# Substitutions in a minibinder against ComFB

The target is the competence protein ComFB from Desulfovibrio.

Target sequence: MPRLGHEGGKQEEGPMRGLKKLYEAEDLENVAEDLVFEQIDALVNDGNTKFCRCKVCLQDMAAIVLNRVPALYSCSILEKNSPGDDFSARIEEVRKRISEELPVAMDMVRRNNNH

Starting minibinder sequence: MRPYRERFPRVMRRILREGRGELSAEQLESLFESVVKDQFLRMRRNGEFYSAAERAEFTRLVRRDFEEILREQ

Computed backbone of the complex, before any changes:
């Protein structure tokens, strides 16, 4: 349910019917989600690691990792796509944490699904 | 791929607006690549898988959209 983003939306009647549009405009995004799927995509394309590649299992893996790494929110679509030095360093810190947590998440999903 | 084809120009116009005409040609090319990658990651998150040929075609089509947007600047 994407309505509750990282912080939950403002709840005002009438003129704020556009809260979904704010979310869909993607000004507020957790960049860690992109970084998780970047590494999941690499694993899928690698072909040498055995794990279930269905949508549910990939999303379960992503969720486990996202609950274990720092969030990294951006409010600027320009900065997200062309990060400055400070934001780039934060991206690399989160990328490193994801690389540490993803193998653990894969094992957890493998143990807990009935595929 | 239609939702992602429609999303690309909306995102790109917003980026160019934030950049206020101050983006170099190198920055613009880097931004193009970044936004295309963003579309592919969104496809993955949605459980949609496309061949390398399909992704190359997508990239070619949004390149044309990007060039049109730049001419409007």
């Amino acid at each position: 349910m994407p309505r509750l983003g990282h912080e939950g939306g403002k709840q005002e009647e009438g003129p704020m019917r556009g809260l979904k549009k704010l979310y869909e405009a993607e000004d507020l995004e957790n960049v860690a989600e992109d970084l998780v799927f970047e590494q999941i995509d690499a694993l899928v394309n690698d072909g040498n690691t055995k794990f279930c590649r269905c949508k549910v299992c990939l999303q379960d893996m992503a969720a486990i990792v996202l609950n274990r790494v720092p969030a990294l929110y951006s409010c600027s679509i320009l900065e997200k796509n062309s990060p400055g030095d400070d934001f780039s360093a934060r991206i690399e810190e989160v990328r490193k944490r994801i690389s540490e947590e993803l193998p653990v998440a894969m094992d957890m999903v493998r143990r807990n699904n009935n595929h | 791929m239609r939702p992602y084809r429609e999303r690309f120009p909306r995102v790109m116009r917003r980026i160019l607006r934030e950049g206020r005409g101050e983006l170099s040609a190198e920055q613009l090319e880097s931004l193009f690549e970044s936004v295309v990658k963003d579309q592919f990651l969104r496809m993955r998150r949605n459980g949609e898988f496309y061949s390398a040929a399909e992704r190359a075609e997508f990239t070619r089509l949004v390149r044309r959209d990007f060039e049109e947007i730049l001419r409007e600047q």

All structures and effects on binding described here are computational predictions, not experimental measurements.

## Helix 1 and the loop after helix 2

The mutant R7->A + E18->A is expected to hurt binding relative to the starting design, which remains the parent. In binder helix 1, R7 forms a salt bridge with target E26, while E18 hydrogen-bonds to target S76 and the L78 backbone and rests against L78. Alanine can make none of these polar interactions, and the mutant cannot be placed reliably on the target. Either truncation, or both, could be responsible.

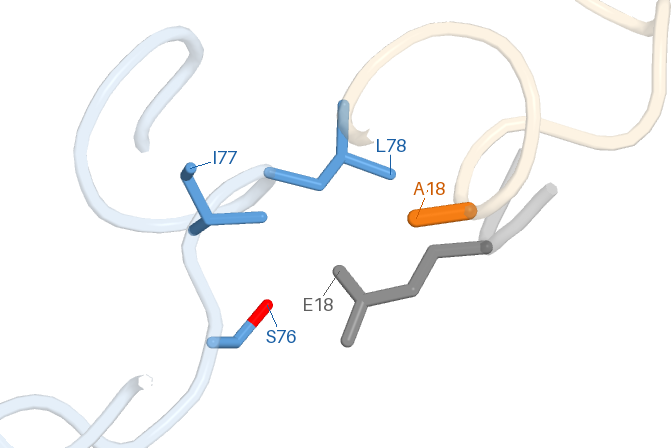
Binder E18->A beside target S76, I77 and L78, with the old side chain in gray, the new one in orange and target residues in blue. Dashes in these pictures mark polar contacts in a single prediction; the discussion ignores those that don't recur across predictions.

G47->D gives a large predicted loss. Binder G47 lies in the loop after helix 2 and only grazes target K55. Although an aspartate might seem a good partner for that lysine, no dependable complex emerges. Glycine allows backbone angles that other residues adopt poorly, so the loop may need it for its shape.

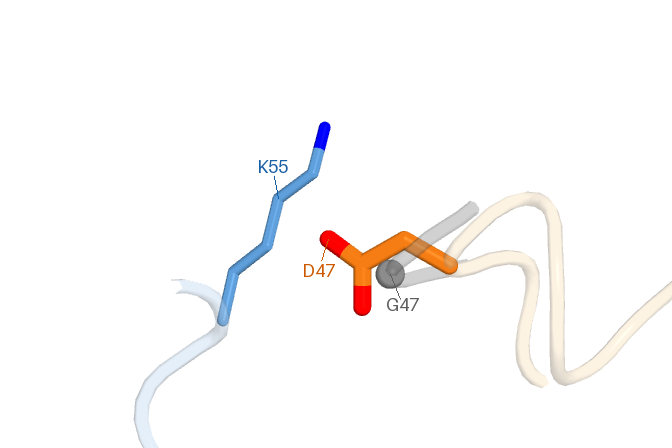
Binder G47->D with target K55.

The calculation strongly disfavors E18->R + F49->R. Arginine cannot accept hydrogen bonds as binder E18 can near target S76 and L78. In the binder loop, F49 lightly touches target R53 and L58, so arginine there could bring two positive charges together. Both explanations are tentative, since the mutant's placement is uncertain and neither substitution is tested alone.

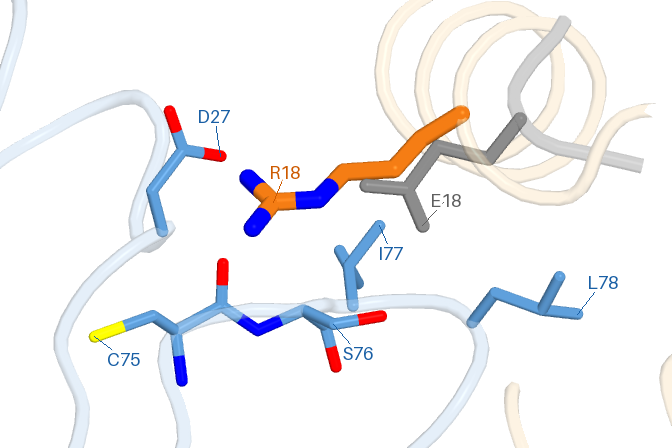
Binder E18->R, laid onto the parent's pose, with target D27, C75, S76, I77 and L78.

G47->E is expected to hurt considerably. Glutamate could reach farther toward target K55 than aspartate, yet it also leaves the binding mode unresolved. The two results suggest that this loop position needs glycine's flexibility or tolerates negative charge poorly.

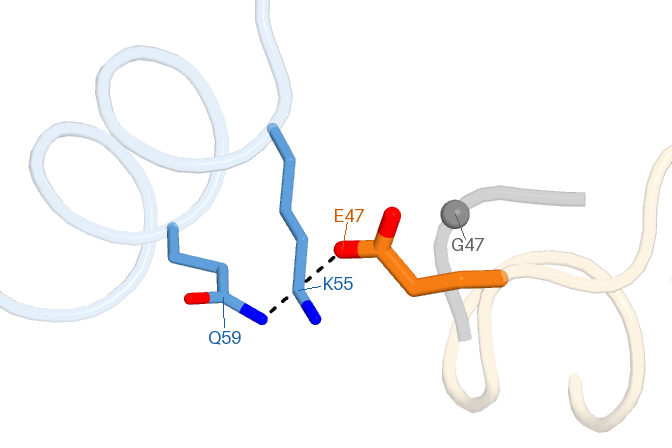
Binder G47->E with target K55 and Q59.

I15->G brings a predicted gain and becomes the parent. I15, in binder helix 1, packs against target I77, L78 and N81, whereas glycine only brushes I77 and L78. Meanwhile binder E18 gains packing against target S76 and I77 and a hydrogen bond to the I77 backbone. Glycine usually destabilizes a helix, but here the removal of bulk may let E18 settle closer to the target.

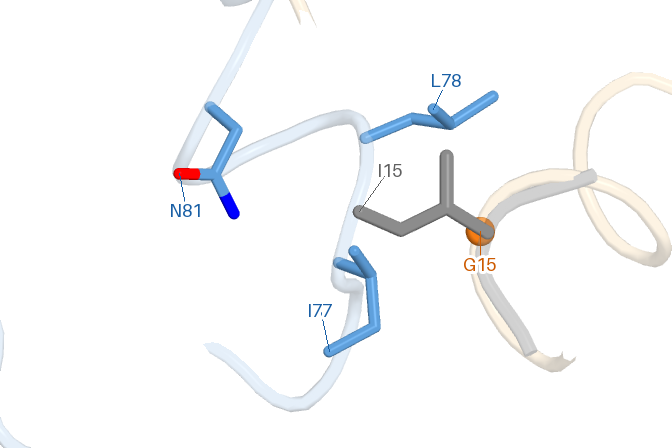
Binder I15->G with target I77, L78 and N81.

## Packing surfaces and their neighbors

Against this parent, L31->E + F49->Y is strongly disfavored by the calculation. L31, in binder helix 2, lies against target L78 and N81, and glutamate would put a charge into that largely nonpolar contact. Tyrosine adds a hydroxyl to the loop ring near target R53 and L58. The mutant has no well-defined position on the target, and the two effects cannot be separated.

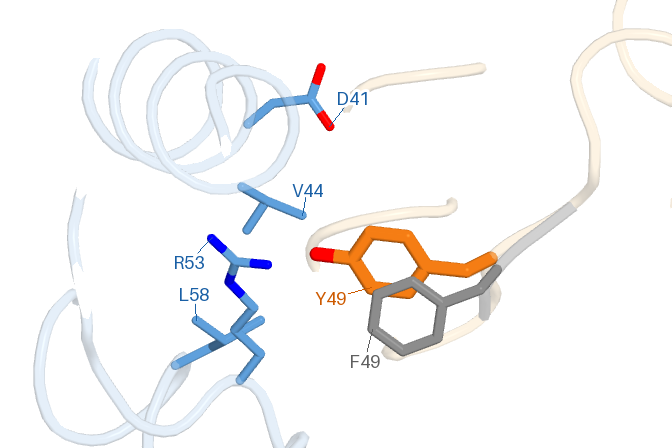
Binder F49->Y, superposed on the parent's pose, with target D41, V44, R53 and L58.

A large predicted loss follows from E18->R + D38->S. In the parent, binder E18 hydrogen-bonds to target S76 and to the backbone of both I77 and L78. Binder D38, in helix 2, pairs with target K80 but sits near the like charges of target E29 and D34. Serine would remove both the attraction and the repulsion. No reliable complex is obtained, as with the earlier mutant containing R18, which points toward a need for E18 without proving it.

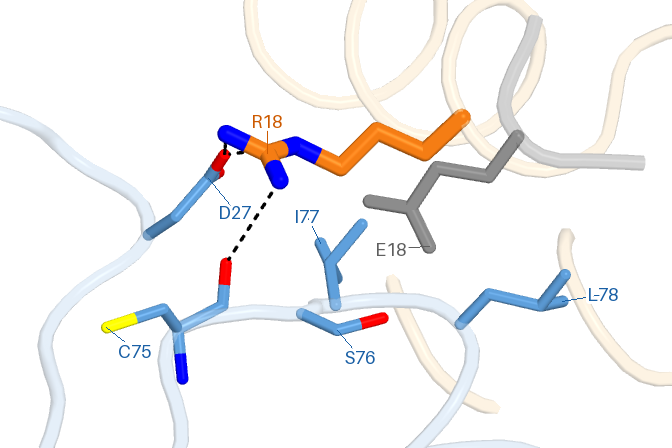
Binder E18->R with target D27, C75, S76, I77 and L78.

L16->F + F49->L is expected to hurt substantially. Binder L16, in helix 1, has no persistent contact with the target, and F49 only skims target R53 and L58, so the contacts do not explain why the mutant lacks a clear binding mode. One or both residues may support the binder's own fold.

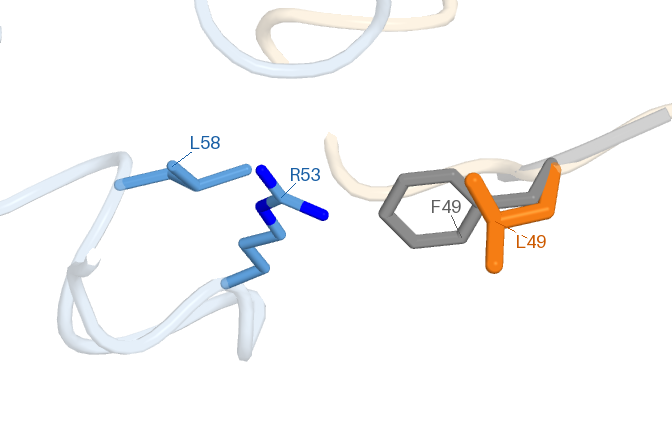
Binder F49->L, laid onto the parent's pose, with target R53 and L58.

For L41->W, the predicted loss is large. L41, in binder helix 2, packs against the helical target residue E38. With tryptophan the model finds no convincing arrangement, perhaps because the indole ring fits poorly in a space suited to leucine.

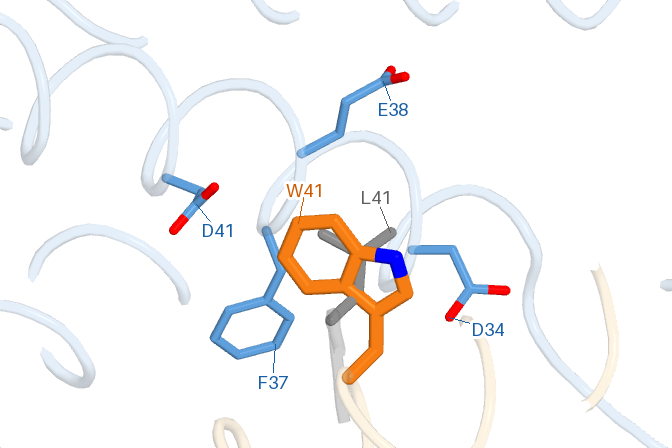
Binder L41->W with target D34, F37, E38 and D41.

R14->S + G15->W, a pair in helix 1, is heavily disfavored by the calculation. Binder R14 forms a salt bridge with target D27 and packs against D27 and I77, roles that a short, neutral serine is unlikely to fill. Tryptophan returns bulk to the position where removing it is favored. Either could account for the mutant's uncertain placement, and the parent still carries only I15->G.

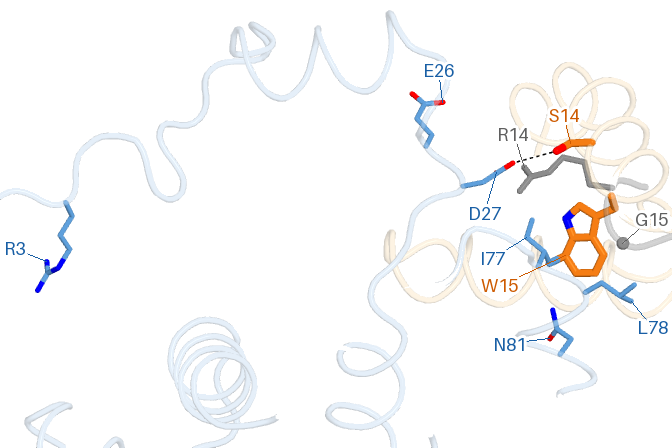
Binder R14->S + G15->W with target R3, E26, D27, I77, L78 and N81.

## The polar face of helix 2

D38->K is expected to help, and it is carried forward. The binder gives up its salt bridge to target K80, along with the like-charge approach to target E29 and D34. The new lysine packs against target D34, forms a salt bridge with it, contacts N81 and hydrogen-bonds to the K80 backbone. Binder R42 also pairs with target D34 and is no longer close to K80, while binder L23 and L41 gain packing against target L78 and F37, respectively. A positive charge appears to suit this mostly acidic patch better than a negative one, even at the cost of an existing ion pair.

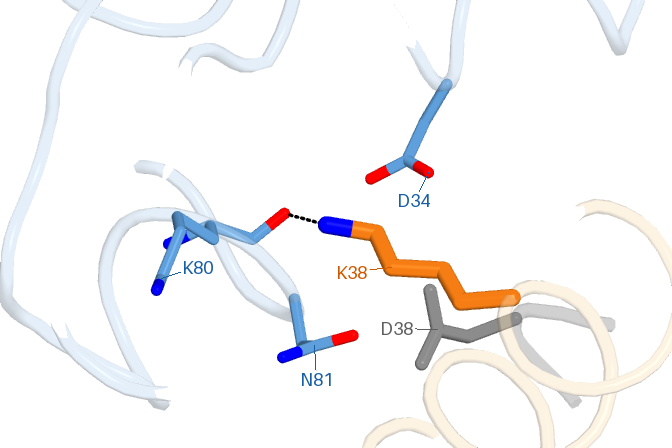
Binder D38->K with target D34, K80 and N81.

K37->R + N46->D is favored by the calculation and becomes the parent. The contacts at these helix 2 positions hardly change: binder R37 keeps the packing and salt bridge with target E38, and D46, like the asparagine, only grazes target K55 and Q59. Elsewhere, binder R10 gains a salt bridge with target D27. Binder K38 gains one with target E29 while releasing the K80 backbone and N81. The added charge pairing may underlie the gain, but it cannot be assigned to either substitution.

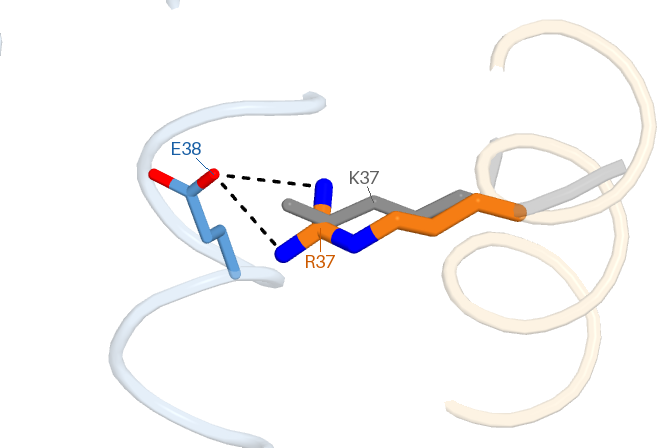
Binder K37->R with target E38.

S34->N leaves predicted binding essentially unchanged, so the parent is kept. Binder S34 packs against target N81 and hydrogen-bonds to both its side chain and its backbone. Asparagine retains the packing and the backbone bond. The side-chain bond is lost, as is the bridge from binder R10 to target D27, with little apparent cost.

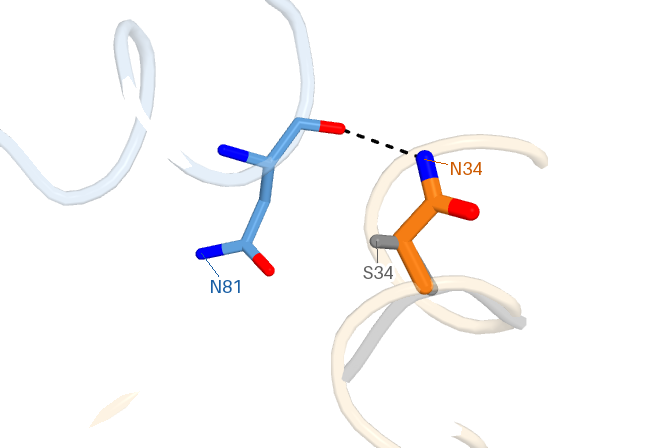
Binder S34->N with target N81.

S34->T produces a large predicted loss. Threonine keeps the packing and the side-chain hydrogen bond with target N81 but loses the backbone bond. Binder V11 and L23 come away from target I77 and L78, and R10 loses its bridge to target D27. New contacts from binder R14 to target D27 and from binder S30 to target N81 evidently do not compensate. Comparison with asparagine suggests that the backbone bond is the more valuable one, and that threonine's branch close to the main chain shifts how the binder sits.

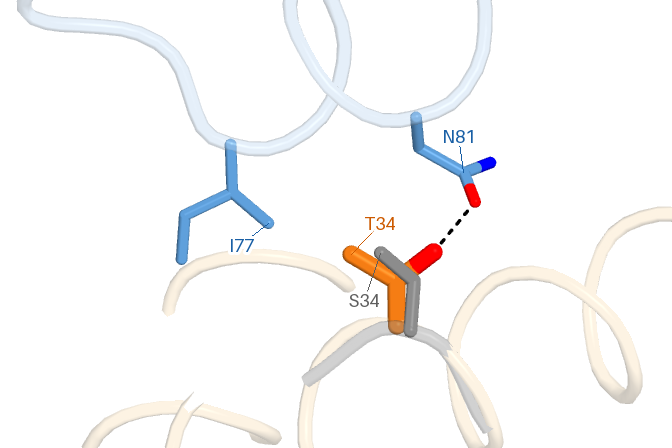
Binder S34->T with target I77 and N81.

## The helix 2 leucines and the edge of helix 1

L41->R is expected to hurt markedly. In the parent, binder L41 lies against target F37 and E38. The nearby acidic residues might seem to invite arginine, but the mutant yields no trustworthy complex. This position seems to call for a fitted nonpolar side chain despite its charged surroundings.

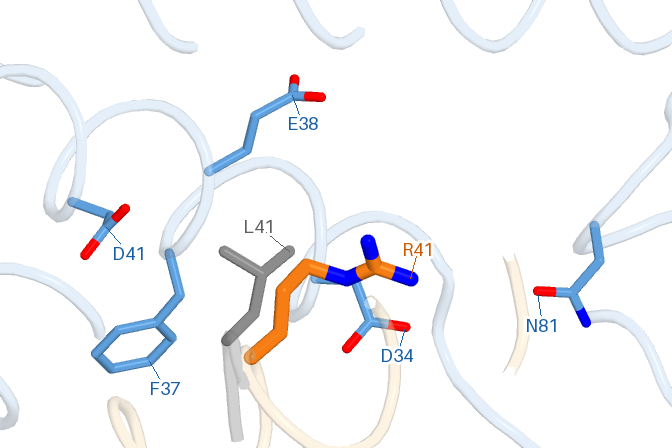
Binder L41->R, superposed on the parent's pose, with target D34, F37, E38, D41 and N81.

R10->Y is about neutral in the calculation and is not adopted. The salt bridge from this helix 1 position to target D27 gives way to glancing contacts with target A25, E26 and D27. Binder R7 gains a hydrogen bond to the backbone of target E24, and binder K38 loses its bridge to target E29. The R10 bridge thus appears dispensable, possibly because binder R14 also pairs with D27.

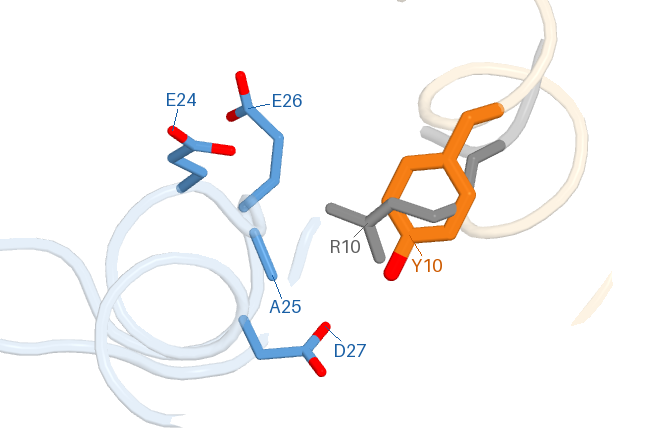
Binder R10->Y with target E24, A25, E26 and D27.

With L31->M + L41->M, the predicted loss is large. Binder L31 packs against target L78 and N81, whereas M31 makes only faint contact with target I77, L78, N81 and S82. Binder M41 keeps target F37 and E38 and adds D41. Binder S34 loses its hydrogen bond to the target N81 backbone, as it does in S34->T. Loosening around N81 is a plausible cause, although neither methionine is tested separately.

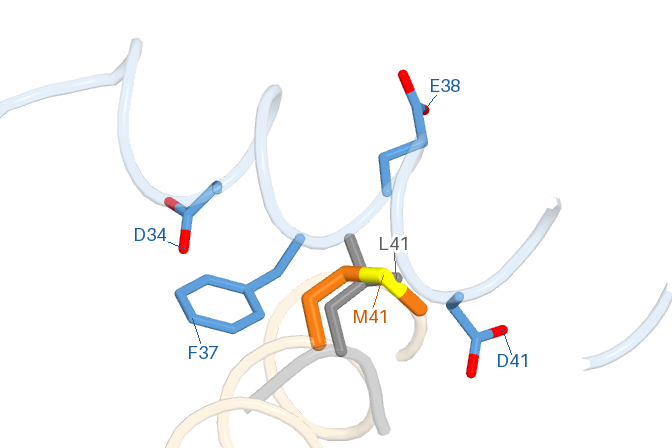
Binder L41->M with target D34, F37, E38 and D41.

L41->A is strongly disfavored by the calculation. Alanine is probably too short to replace leucine against target F37 and E38, and the binder no longer has a clear placement. Together with the tryptophan and arginine results, this suggests that both size and nonpolar character matter here.

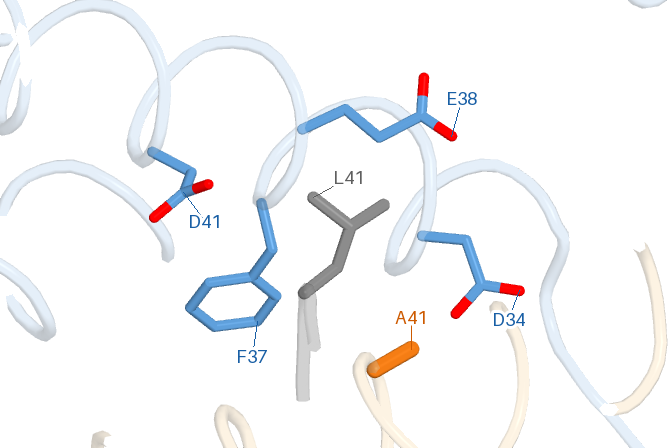
Binder L41->A with target D34, F37, E38 and D41.

## The interface as a whole

The best design of the series carries I15->G + K37->R + D38->K + N46->D. It shows a large predicted gain over the starting design, and its interface is modelled with confidence.

Final sequence: MRPYRERFPRVMRRGLREGRGELSAEQLESLFESVVRKQFLRMRRDGEFYSAAERAEFTRLVRRDFEEILREQ

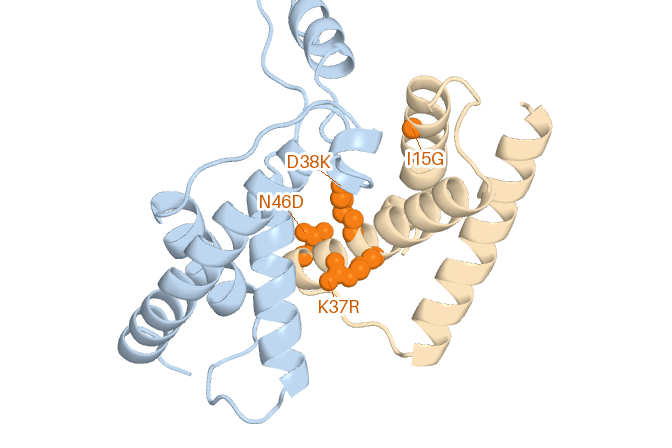
The final complex, with the target in pale blue, the binder in pale orange and the side chains that differ from the start as orange spheres.

The predictions favor a binder that meets the acidic surface of ComFB with long, positively charged side chains. On binder helix 2, R37 pairs with target E38, K38 with target E29 and D34, R42 with target E26, E29 and D34, R44 with target D41, and R45 with target E33. On helix 1, R7 and R14 pair with target E26 and D27. Lysine at binder position 38 has the most direct support, whereas R10 is replaceable and the roles of R42, R44 and R45 rest on modelled contacts alone.

Around target S76 to N81, the predictions favor a close fit and hydrogen bonds to the backbone. The binder provides these with glutamate at 18, glycine at 15, and serine or asparagine at 34, while V11, L23 and L31 cover target I77 and L78. Against target F37 and E38, the preferred residue is leucine at binder position 41.

The calculation argues against acidic replacements for binder G47, threonine at 34, and tryptophan, arginine or alanine at 41. Replacing binder R7, R14, L16, E18, L31 or F49 is also disfavored, though these are tested only in paired substitutions. Overall, the predictions favor adding positive charge where it faces target carboxylates, provided that the leucine packing and the hydrogen bonds from E18 and S34 to the target backbone are preserved.